Researcher: The target is a lysozyme inhibitor LprI N-terminal domain-containing protein from Xenorhabdus szentirmaii, or possibly one domain of it. The binder is a nanobody.

Target sequence: MNPIKIMLLSSLFLSASTSYAAFNGKEAEQLEIINHHSEIKLKNLQSRKDKSVAHAITLNPENSALIKELEASWDNMIAKKCLLETIESANTDAEIAEKNGCLIKEYEAEAIYFENMLP

Starting nanobody: DVQLQASGGGSVQAGGSLRLSCVASQNIEGMGFMGWYRQVPGSQRERVALIFDDLTLIAGSVEGRFTISRDNAKNSIYLQMNNLKPEDSAVYYCRADTSSIYWGQGTQVTVSS

Co-folded model of the target and the binder:
């Protein structure tokens, strides 16, 4: 059996498989990177919001229960709003990224509110 | 509310190039996703490109031919379309995913053989 023919067949088969896998896998890989980045960014905004509430309570402890109630209500509103905003993308490969985009902006606004309650 | 204004469409021969622009009415820095979608009559809108911070996604069907970019100073994203083919003919829409999903008005791209 000619070793050149074997190597050519293996090369053609590997090249075709690699090209097809790279084509489909590259777009999916790009989306996974974007999804993961958006999840990290969201967690950072949630942490900023948690710190802003904790600091607001430190400066106004006599109203801490009301501040926590506002936070809970705001977080619940954000969850429902962002679910509604992304209903059209549900069950698509873009659902995670689109929902996180909504949540990032909403948590940013909440954090700014509690940060500005201070002096 | 964010308003998105898409422009740059037109007619071009196969192999030609077009550059689409989408200008937002608000600061786009720190927005979630922005991107380009396209639609042929009778079909669903399909994703062409996304941008989120410095990260991009290009649809496999246009990889190597289309590039998405963002200019935060101009509140704009762009779609550079090179080596255009008749199958790229569609209405192109820009989209922003912020606290809500916003769509721009479409801009027609027509590629003739």
């Amino acid at each position: 059996m000619n070793p050149i023919k074997i190597m050519l067949l293996s090369s053609l088969f590997l090249s075709a498989s690699t090209s097809y896998a790279a084509f489909n896998g590259k777009e999916a890989e790009q989306l996974e990177i974007i999804n993961h980045h958006s999840e990290i960014k969201l967690k950072n905004l949630q942490s900023r919001k948690d710190k802003s509430v904790a600091h607001a309570i430190t400066l106004n402890p006599e109203n801490s229960a009301l501040i926590k109630e506002l936070e809970a209500s705001w977080d619940n509103m954000i969850a429902k709003k962002c679910l509604l905003e992304t209903i059209e993308s549900a069950n698509t490969d873009a659902e995670i990224a689109e929902k996180n985009g909504c949540l990032i902006k909403e948590y940013e606004a909440e954090a700014i509110y509690f940060e500005n309650m201070l002096p | 509310d964010v308003q998105l204004q898409a422009s740059g469409g037109g007619s071009v021969q196969a192999g030609g190039s077009l550059r689409l622009s989408c200008v937002a009415s608000q600061n786009i820095e720190g927005m979630g996703f922005m991107g380009w979608y396209r639609q042929v009559p009778g079909s669903q809108r399909e994703r062409v490109a996304l941008i989120f911070d410095d990260l991009t996604l290009i649809a496999g069907s246009v990889e190597g031919r289309f590039t998405i970019s963002r200019d935060n100073a101009k509140n704009s994203i762009y779609l550079q379309m090179n080596n255009l083919k008749p199958e790229d003919s569609a209405v192109y829409y820009c989209r922003a995913d912020t606290s809500s999903i916003y769509w721009g008005q479409g801009t027609q791209v027509t590629v003739s053989s």

Where does it sit?

Modeller: On a mostly helical surface, spanning target residues K26 to K41 and a second stretch from K81 to about E108. Numbering runs sequentially along each chain, not by an antibody scheme. All structures and binding changes here are computed, and no measurement confirms them.

Researcher: Can I order the nanobody with D53P without worrying about losing binding?

Modeller: No, predicted binding drops sharply. D53, in CDR2, hydrogen-bonds to target H37 and forms a salt bridge with K41. Proline can do neither and also constrains the backbone, which may explain why the mutant has no reliable pose. The starting design remains the current lead.

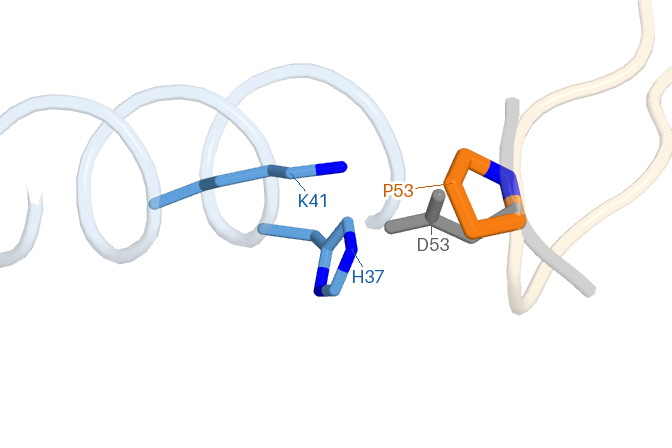
D53P laid onto the earlier pose beside target H37 and K41, with the old side chain gray, the new one orange and target residues blue. Each close-up shows one of several predicted models, with close polar atoms joined by dashes; a bond that most other predictions lack is treated as absent in the text.

Researcher: Say we engineer in L57A and I101K. Gain, loss, or no real change?

Modeller: A predicted gain, so this becomes the current lead. In CDR2, alanine keeps leucine's packing against target Q30 and L31 but leaves E27. In CDR3, position 101 loses a backbone hydrogen bond to target E85, and the lysine only grazes L84 and E88. Binder W103 gains a hydrogen bond to E88, and binder D97 no longer sits near the like-charged target E98. Neither substitution can be credited alone.

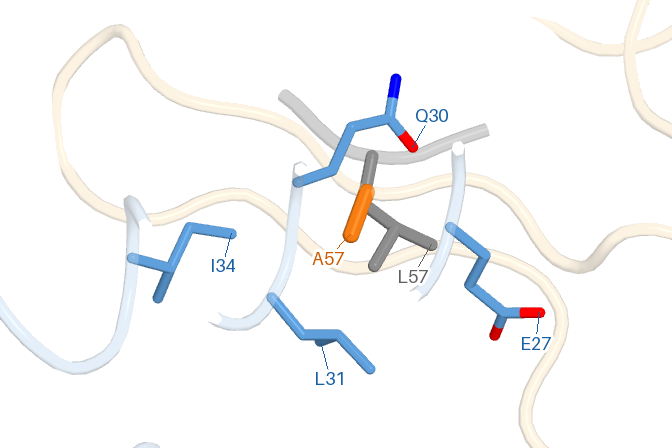
L57A with target E27, Q30, L31 and I34.

Researcher: My colleague thinks a mutant with D53T and A57V binds more poorly than the current lead. Is that true?

Modeller: Yes, far more poorly in the prediction, with no dependable pose. Threonine lacks the charge that pairs with target K41, and branched valine might fit awkwardly against Q30 and L31. Either could be responsible.

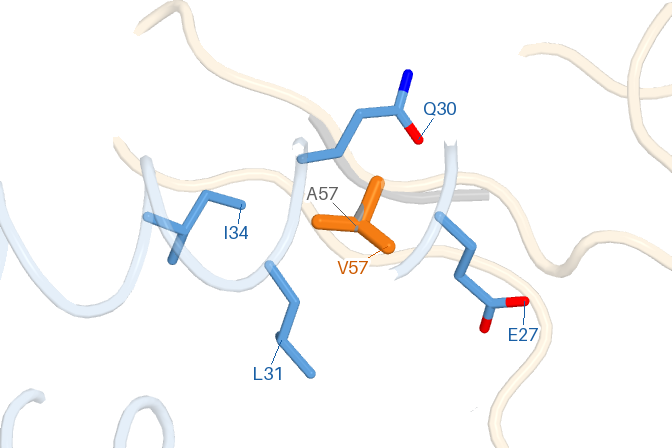
A57V with target E27, Q30, L31 and I34.

Researcher: Do G30Y and T98V leave affinity intact?

Modeller: Yes, modelled affinity is about the same. In CDR1, tyrosine rests against target E108, which glycine only brushes. In CDR3, threonine and valine both lie at the fringe of target E85. These positions seem peripheral, and neither substitution is kept.

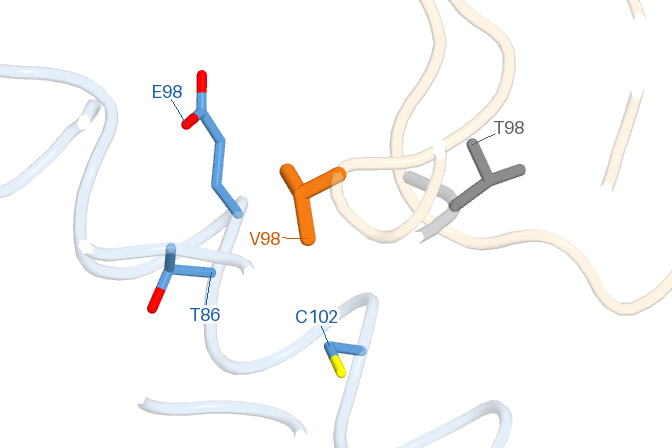
T98V with target T86, E98 and C102, the old binder laid onto the new pose.

Researcher: What verdict would you give G32P?

Modeller: Favourable; computed binding goes up. This CDR1 glycine hardly reaches target G101, whereas proline packs against both G101 and I104, and binder F52 picks up target A97. The ring probably fills space over a small nonpolar patch and may stiffen the loop. It joins the current lead.

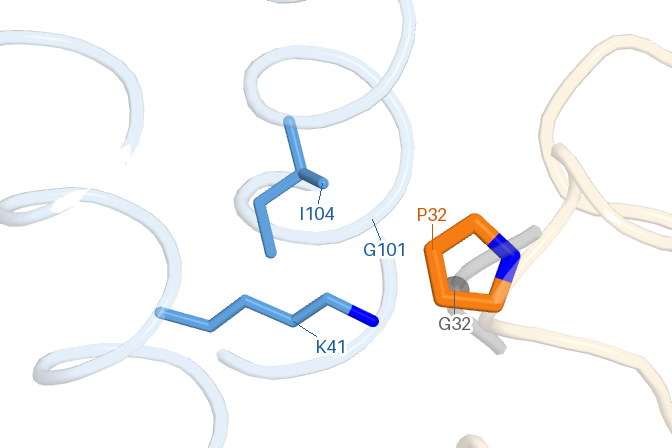
G32P with target K41, G101 and I104.

Researcher: Can I safely order D53G with I58L?

Modeller: No, binding is expected to fall steeply. Leucine at 58 keeps the backbone hydrogen bond to target Q30, but glycine at 53 gives up both H37 and K41, and neighbouring binder F52 slips off target A97 and G101. The missing aspartate is the likelier cause.

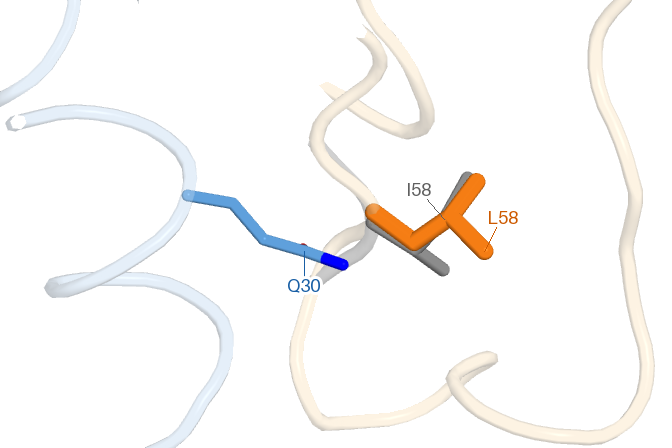
I58L with target Q30.

Researcher: Suppose we introduce M31S. Which way does binding move?

Modeller: No real change is predicted. This CDR1 methionine has no lasting contact with the target, and serine only skims K105, so little seems to be at stake. The current lead keeps methionine.

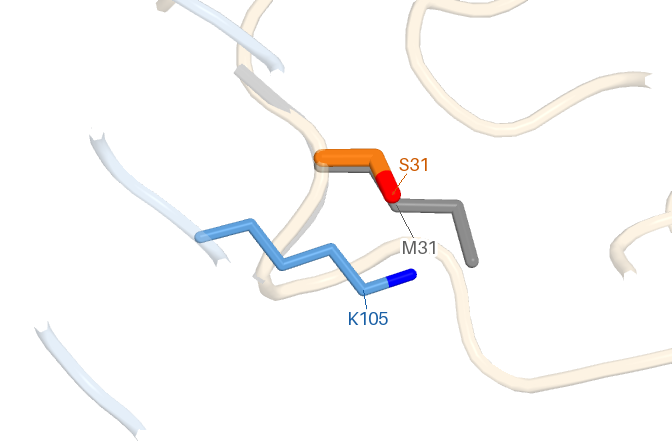
M31S with target K105.

Researcher: Is my colleague right that F52M with D97Y binds more poorly?

Modeller: Yes, according to the model. F52, in CDR2, spans both target stretches, touching I34, H37 and S38 on one and A97, G101 and I104 on the other. Methionine holds only the first three. Tyrosine at 97 adds packing on target G101 and C102, where aspartate has no stable contact, but that apparently cannot replace the broad ring at 52. We keep neither.

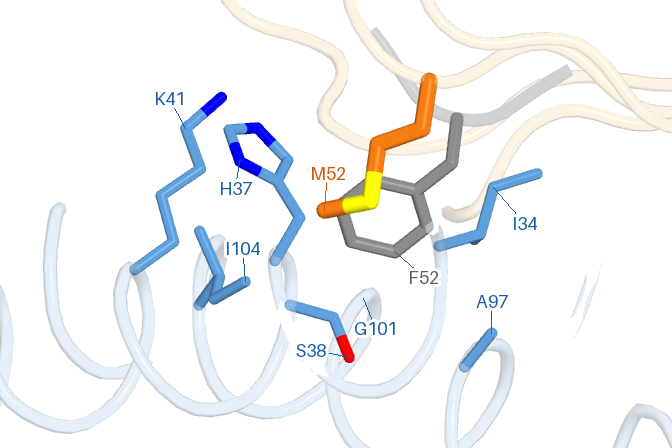
F52M with target I34, H37, S38, K41, A97, G101 and I104.

Researcher: Does affinity survive I58Y and D97N?

Modeller: Predicted affinity actually increases, and both enter the current lead. Position 58 keeps the same backbone bond to target Q30. Unlike the aspartate, N97 hydrogen-bonds to the backbone of target E98, packs on G101 and bonds to K105 through its own backbone. A neutral amide plausibly suits this acidic neighbourhood, though the tyrosine may contribute too. Binder F33 also gains packing on target A94, and framework R47 on L31 and D93.

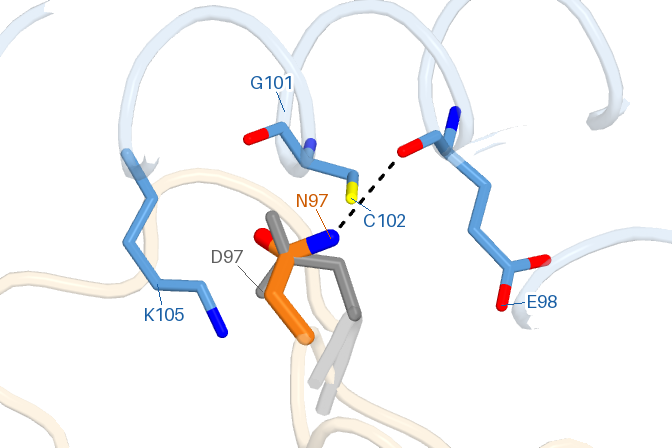
D97N with target E98, G101, C102 and K105.

Researcher: And your verdict on D53N with Y58Q?

Modeller: Strongly unfavourable; modelled binding goes well down. Glutamine preserves the backbone bond to target Q30. Asparagine at 53 still hydrogen-bonds to target K41, but the salt bridge and the H37 bond are gone. That suggests shape without charge is insufficient there, although losing the tyrosine could also matter.

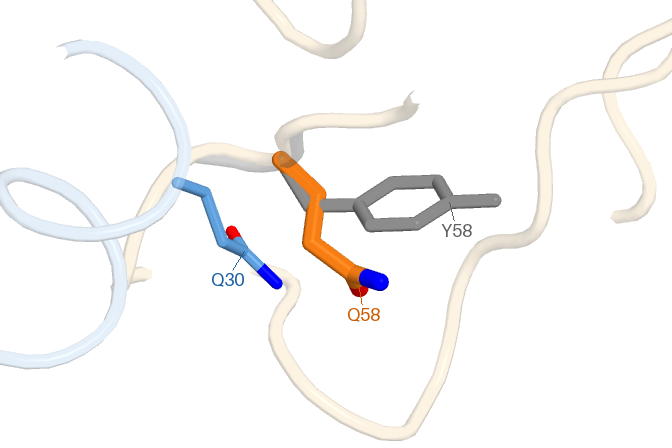
Y58Q with target Q30.

Researcher: Could I order N97F with K101L and expect binding to hold?

Modeller: No, a large drop is predicted. Phenylalanine packs on target E98 and makes a backbone bond with C102, but loses the asparagine's hydrogen bonds. K101, which by now lies against target E85, I87 and E88, becomes a leucine with no persistent contact. Both substitutions put hydrophobic groups beside glutamates, probably a poor match.

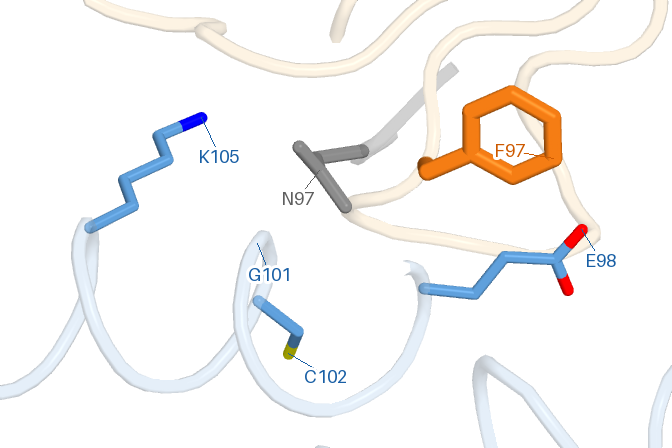
N97F with target E98, G101, C102 and K105.

Researcher: Say we build in F33Y and L50V. Gain, loss, or neither?

Modeller: A computed loss. In CDR1, tyrosine keeps phenylalanine's contacts with target A97 and E98 but loses A94. In CDR2, leucine packs on target I34, which the shorter valine scarcely reaches. The added hydroxyl, the shortened side chain or both may loosen this nonpolar patch.

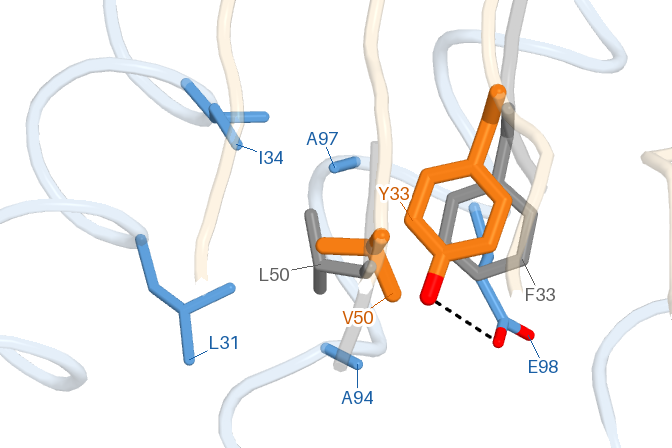
F33Y and L50V with target L31, I34, A94, A97 and E98.

Researcher: My colleague expects R95K with N97G to bind more poorly than the current lead. Do you agree?

Modeller: Yes, so does the prediction. R95, in CDR3, packs and forms a salt bridge with target E98 while hydrogen-bonding to the backbone of E85. Lysine retains only the salt bridge, perhaps because it lacks arginine's broad, multi-donor tip. Glycine at 97 has no steady contact, so the cost may be shared.

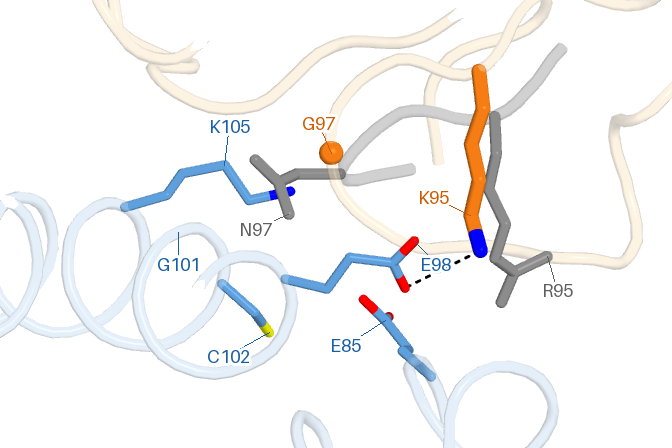
R95K and N97G with target E85, E98, G101, C102 and K105.

Researcher: Is affinity intact with R95G and S100I?

Modeller: No, expected affinity drops. Glycine removes all of the arginine's contacts with target E85 and E98. Serine at 100 only brushes E85, and isoleucine makes no lasting contact, so the arginine looks like the greater loss.

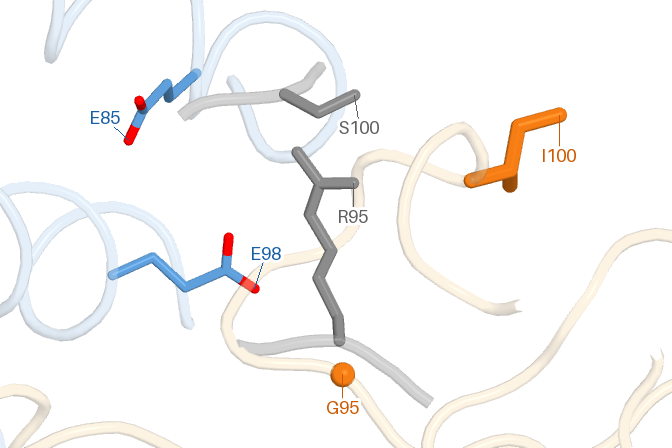
R95G and S100I with target E85 and E98.

Researcher: How would you judge G30E with N97K?

Modeller: Unfavourable; predicted binding goes down. Position 30 just grazes target K105 either way. Lysine at 97 gains a salt bridge with target E98 but gives up the asparagine's hydrogen bonds and its packing on G101. Fit may matter more here than opposite charge, though the glutamate's part is unresolved.

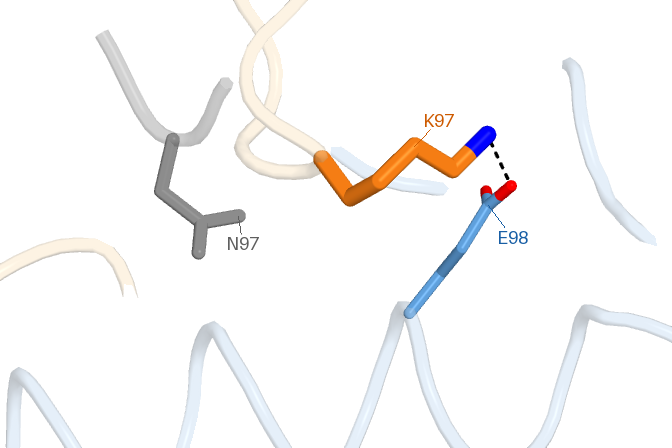
N97K with target E98, the old binder laid onto the new pose.

Researcher: Can I order S100R without risking binding?

Modeller: No, the model says binding likely drops. Arginine packs on target E85, which serine hardly touches, but forms no salt bridge. Meanwhile binder F33 loses target A94, and R47 loses its packing on L31 and D93. The binder may shift slightly, but the local contacts do not explain the drop.

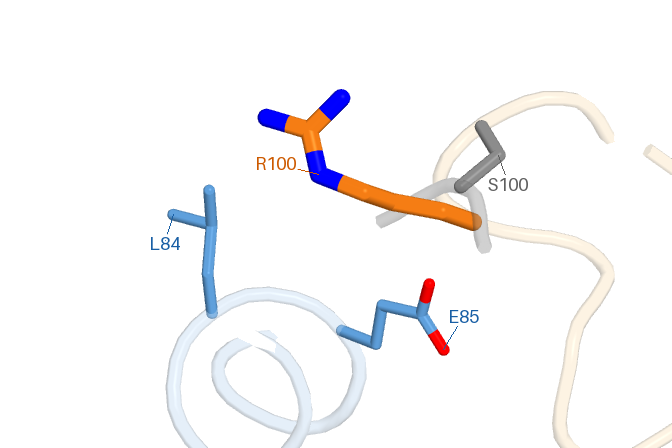
S100R with target L84 and E85.

Researcher: What if we engineer in A57G and N97G?

Modeller: A large predicted loss. Without its methyl group, position 57 stops packing on target Q30 and L31 and only skims Q30 and I34. Glycine at 97 again sheds the asparagine's contacts. Weakening the grip on both target stretches at once may account for the size of the fall.

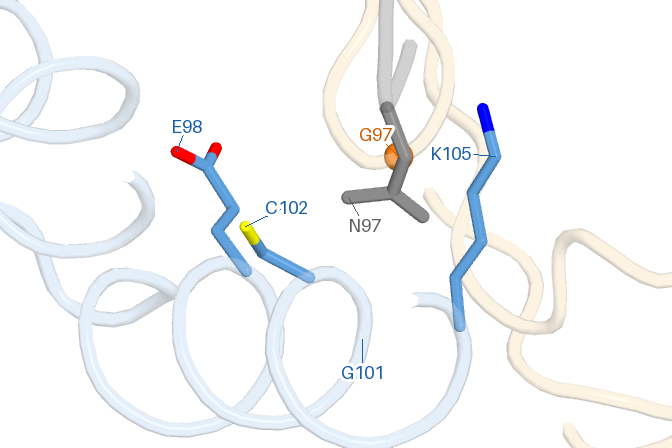
N97G with target E98, G101, C102 and K105.

Researcher: Is it true, as my colleague thinks, that F52G binds more poorly?

Modeller: Yes, far more poorly by computation, and no trustworthy pose emerges. Glycine removes the ring that reaches from target I34, H37 and S38 across to A97, G101 and I104. As this is a single substitution, it is good evidence that F52 anchors the modelled interface.

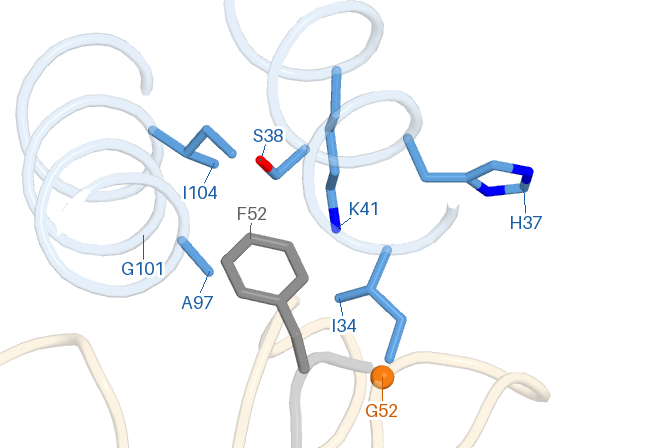
F52G with target I34, H37, S38, K41, A97, G101 and I104.

Researcher: Which design is best overall?

Modeller: The one carrying G32P, L57A, I58Y, D97N and I101K. It is predicted to bind far better than the start, with a confidently modelled interface.

Final nanobody: DVQLQASGGGSVQAGGSLRLSCVASQNIEGMPFMGWYRQVPGSQRERVALIFDDLTAYAGSVEGRFTISRDNAKNSIYLQMNNLKPEDSAVYYCRANTSSKYWGQGTQVTVSS

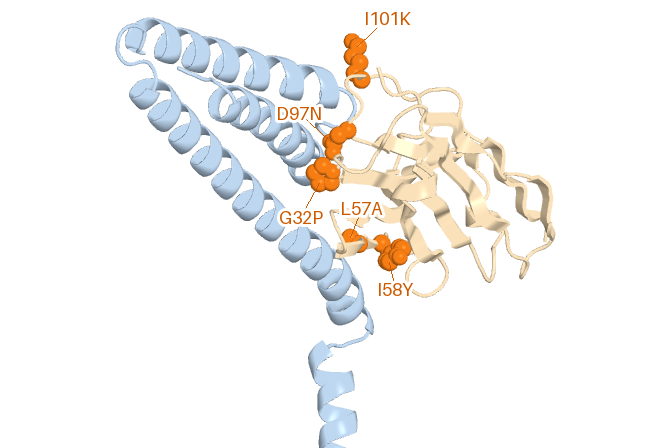
The final complex, with the target pale blue, the binder pale orange and side chains that differ from the start as orange spheres.

Researcher: So what does this target want from a binder?

Modeller: The predictions favour a nonpolar centre with well-placed polar groups around it. On the binder, that means a broad aromatic at 52 bridging target I34 and I104, proline at 32 over G101, and F33, L50 and L55 packing alongside. Aspartate at 53 suits target H37 and K41; every mutant lacking it fares far worse.

Toward the acidic patch of target E85, E88 and E98, they favour arginine at 95, a neutral amide at 97 and lysine at 101. Alanine at 57 and tyrosine at 58 suit the region around target Q30, although the evidence for these five positions comes from paired substitutions. Framework R47 and E63 add salt bridges, with target E27 and D93 and with K26 respectively, but are never varied. Binder positions 30, 31 and 98 look tolerant.

The predictions argue against shrinking F52, removing the charge at 53, putting glycine at contact positions, or placing hydrophobic side chains at 97 and 101. Nor do they reward adding positive charge just because a glutamate is near: lysine at 97 and arginine at 100 both appear in mutants with weaker predicted binding.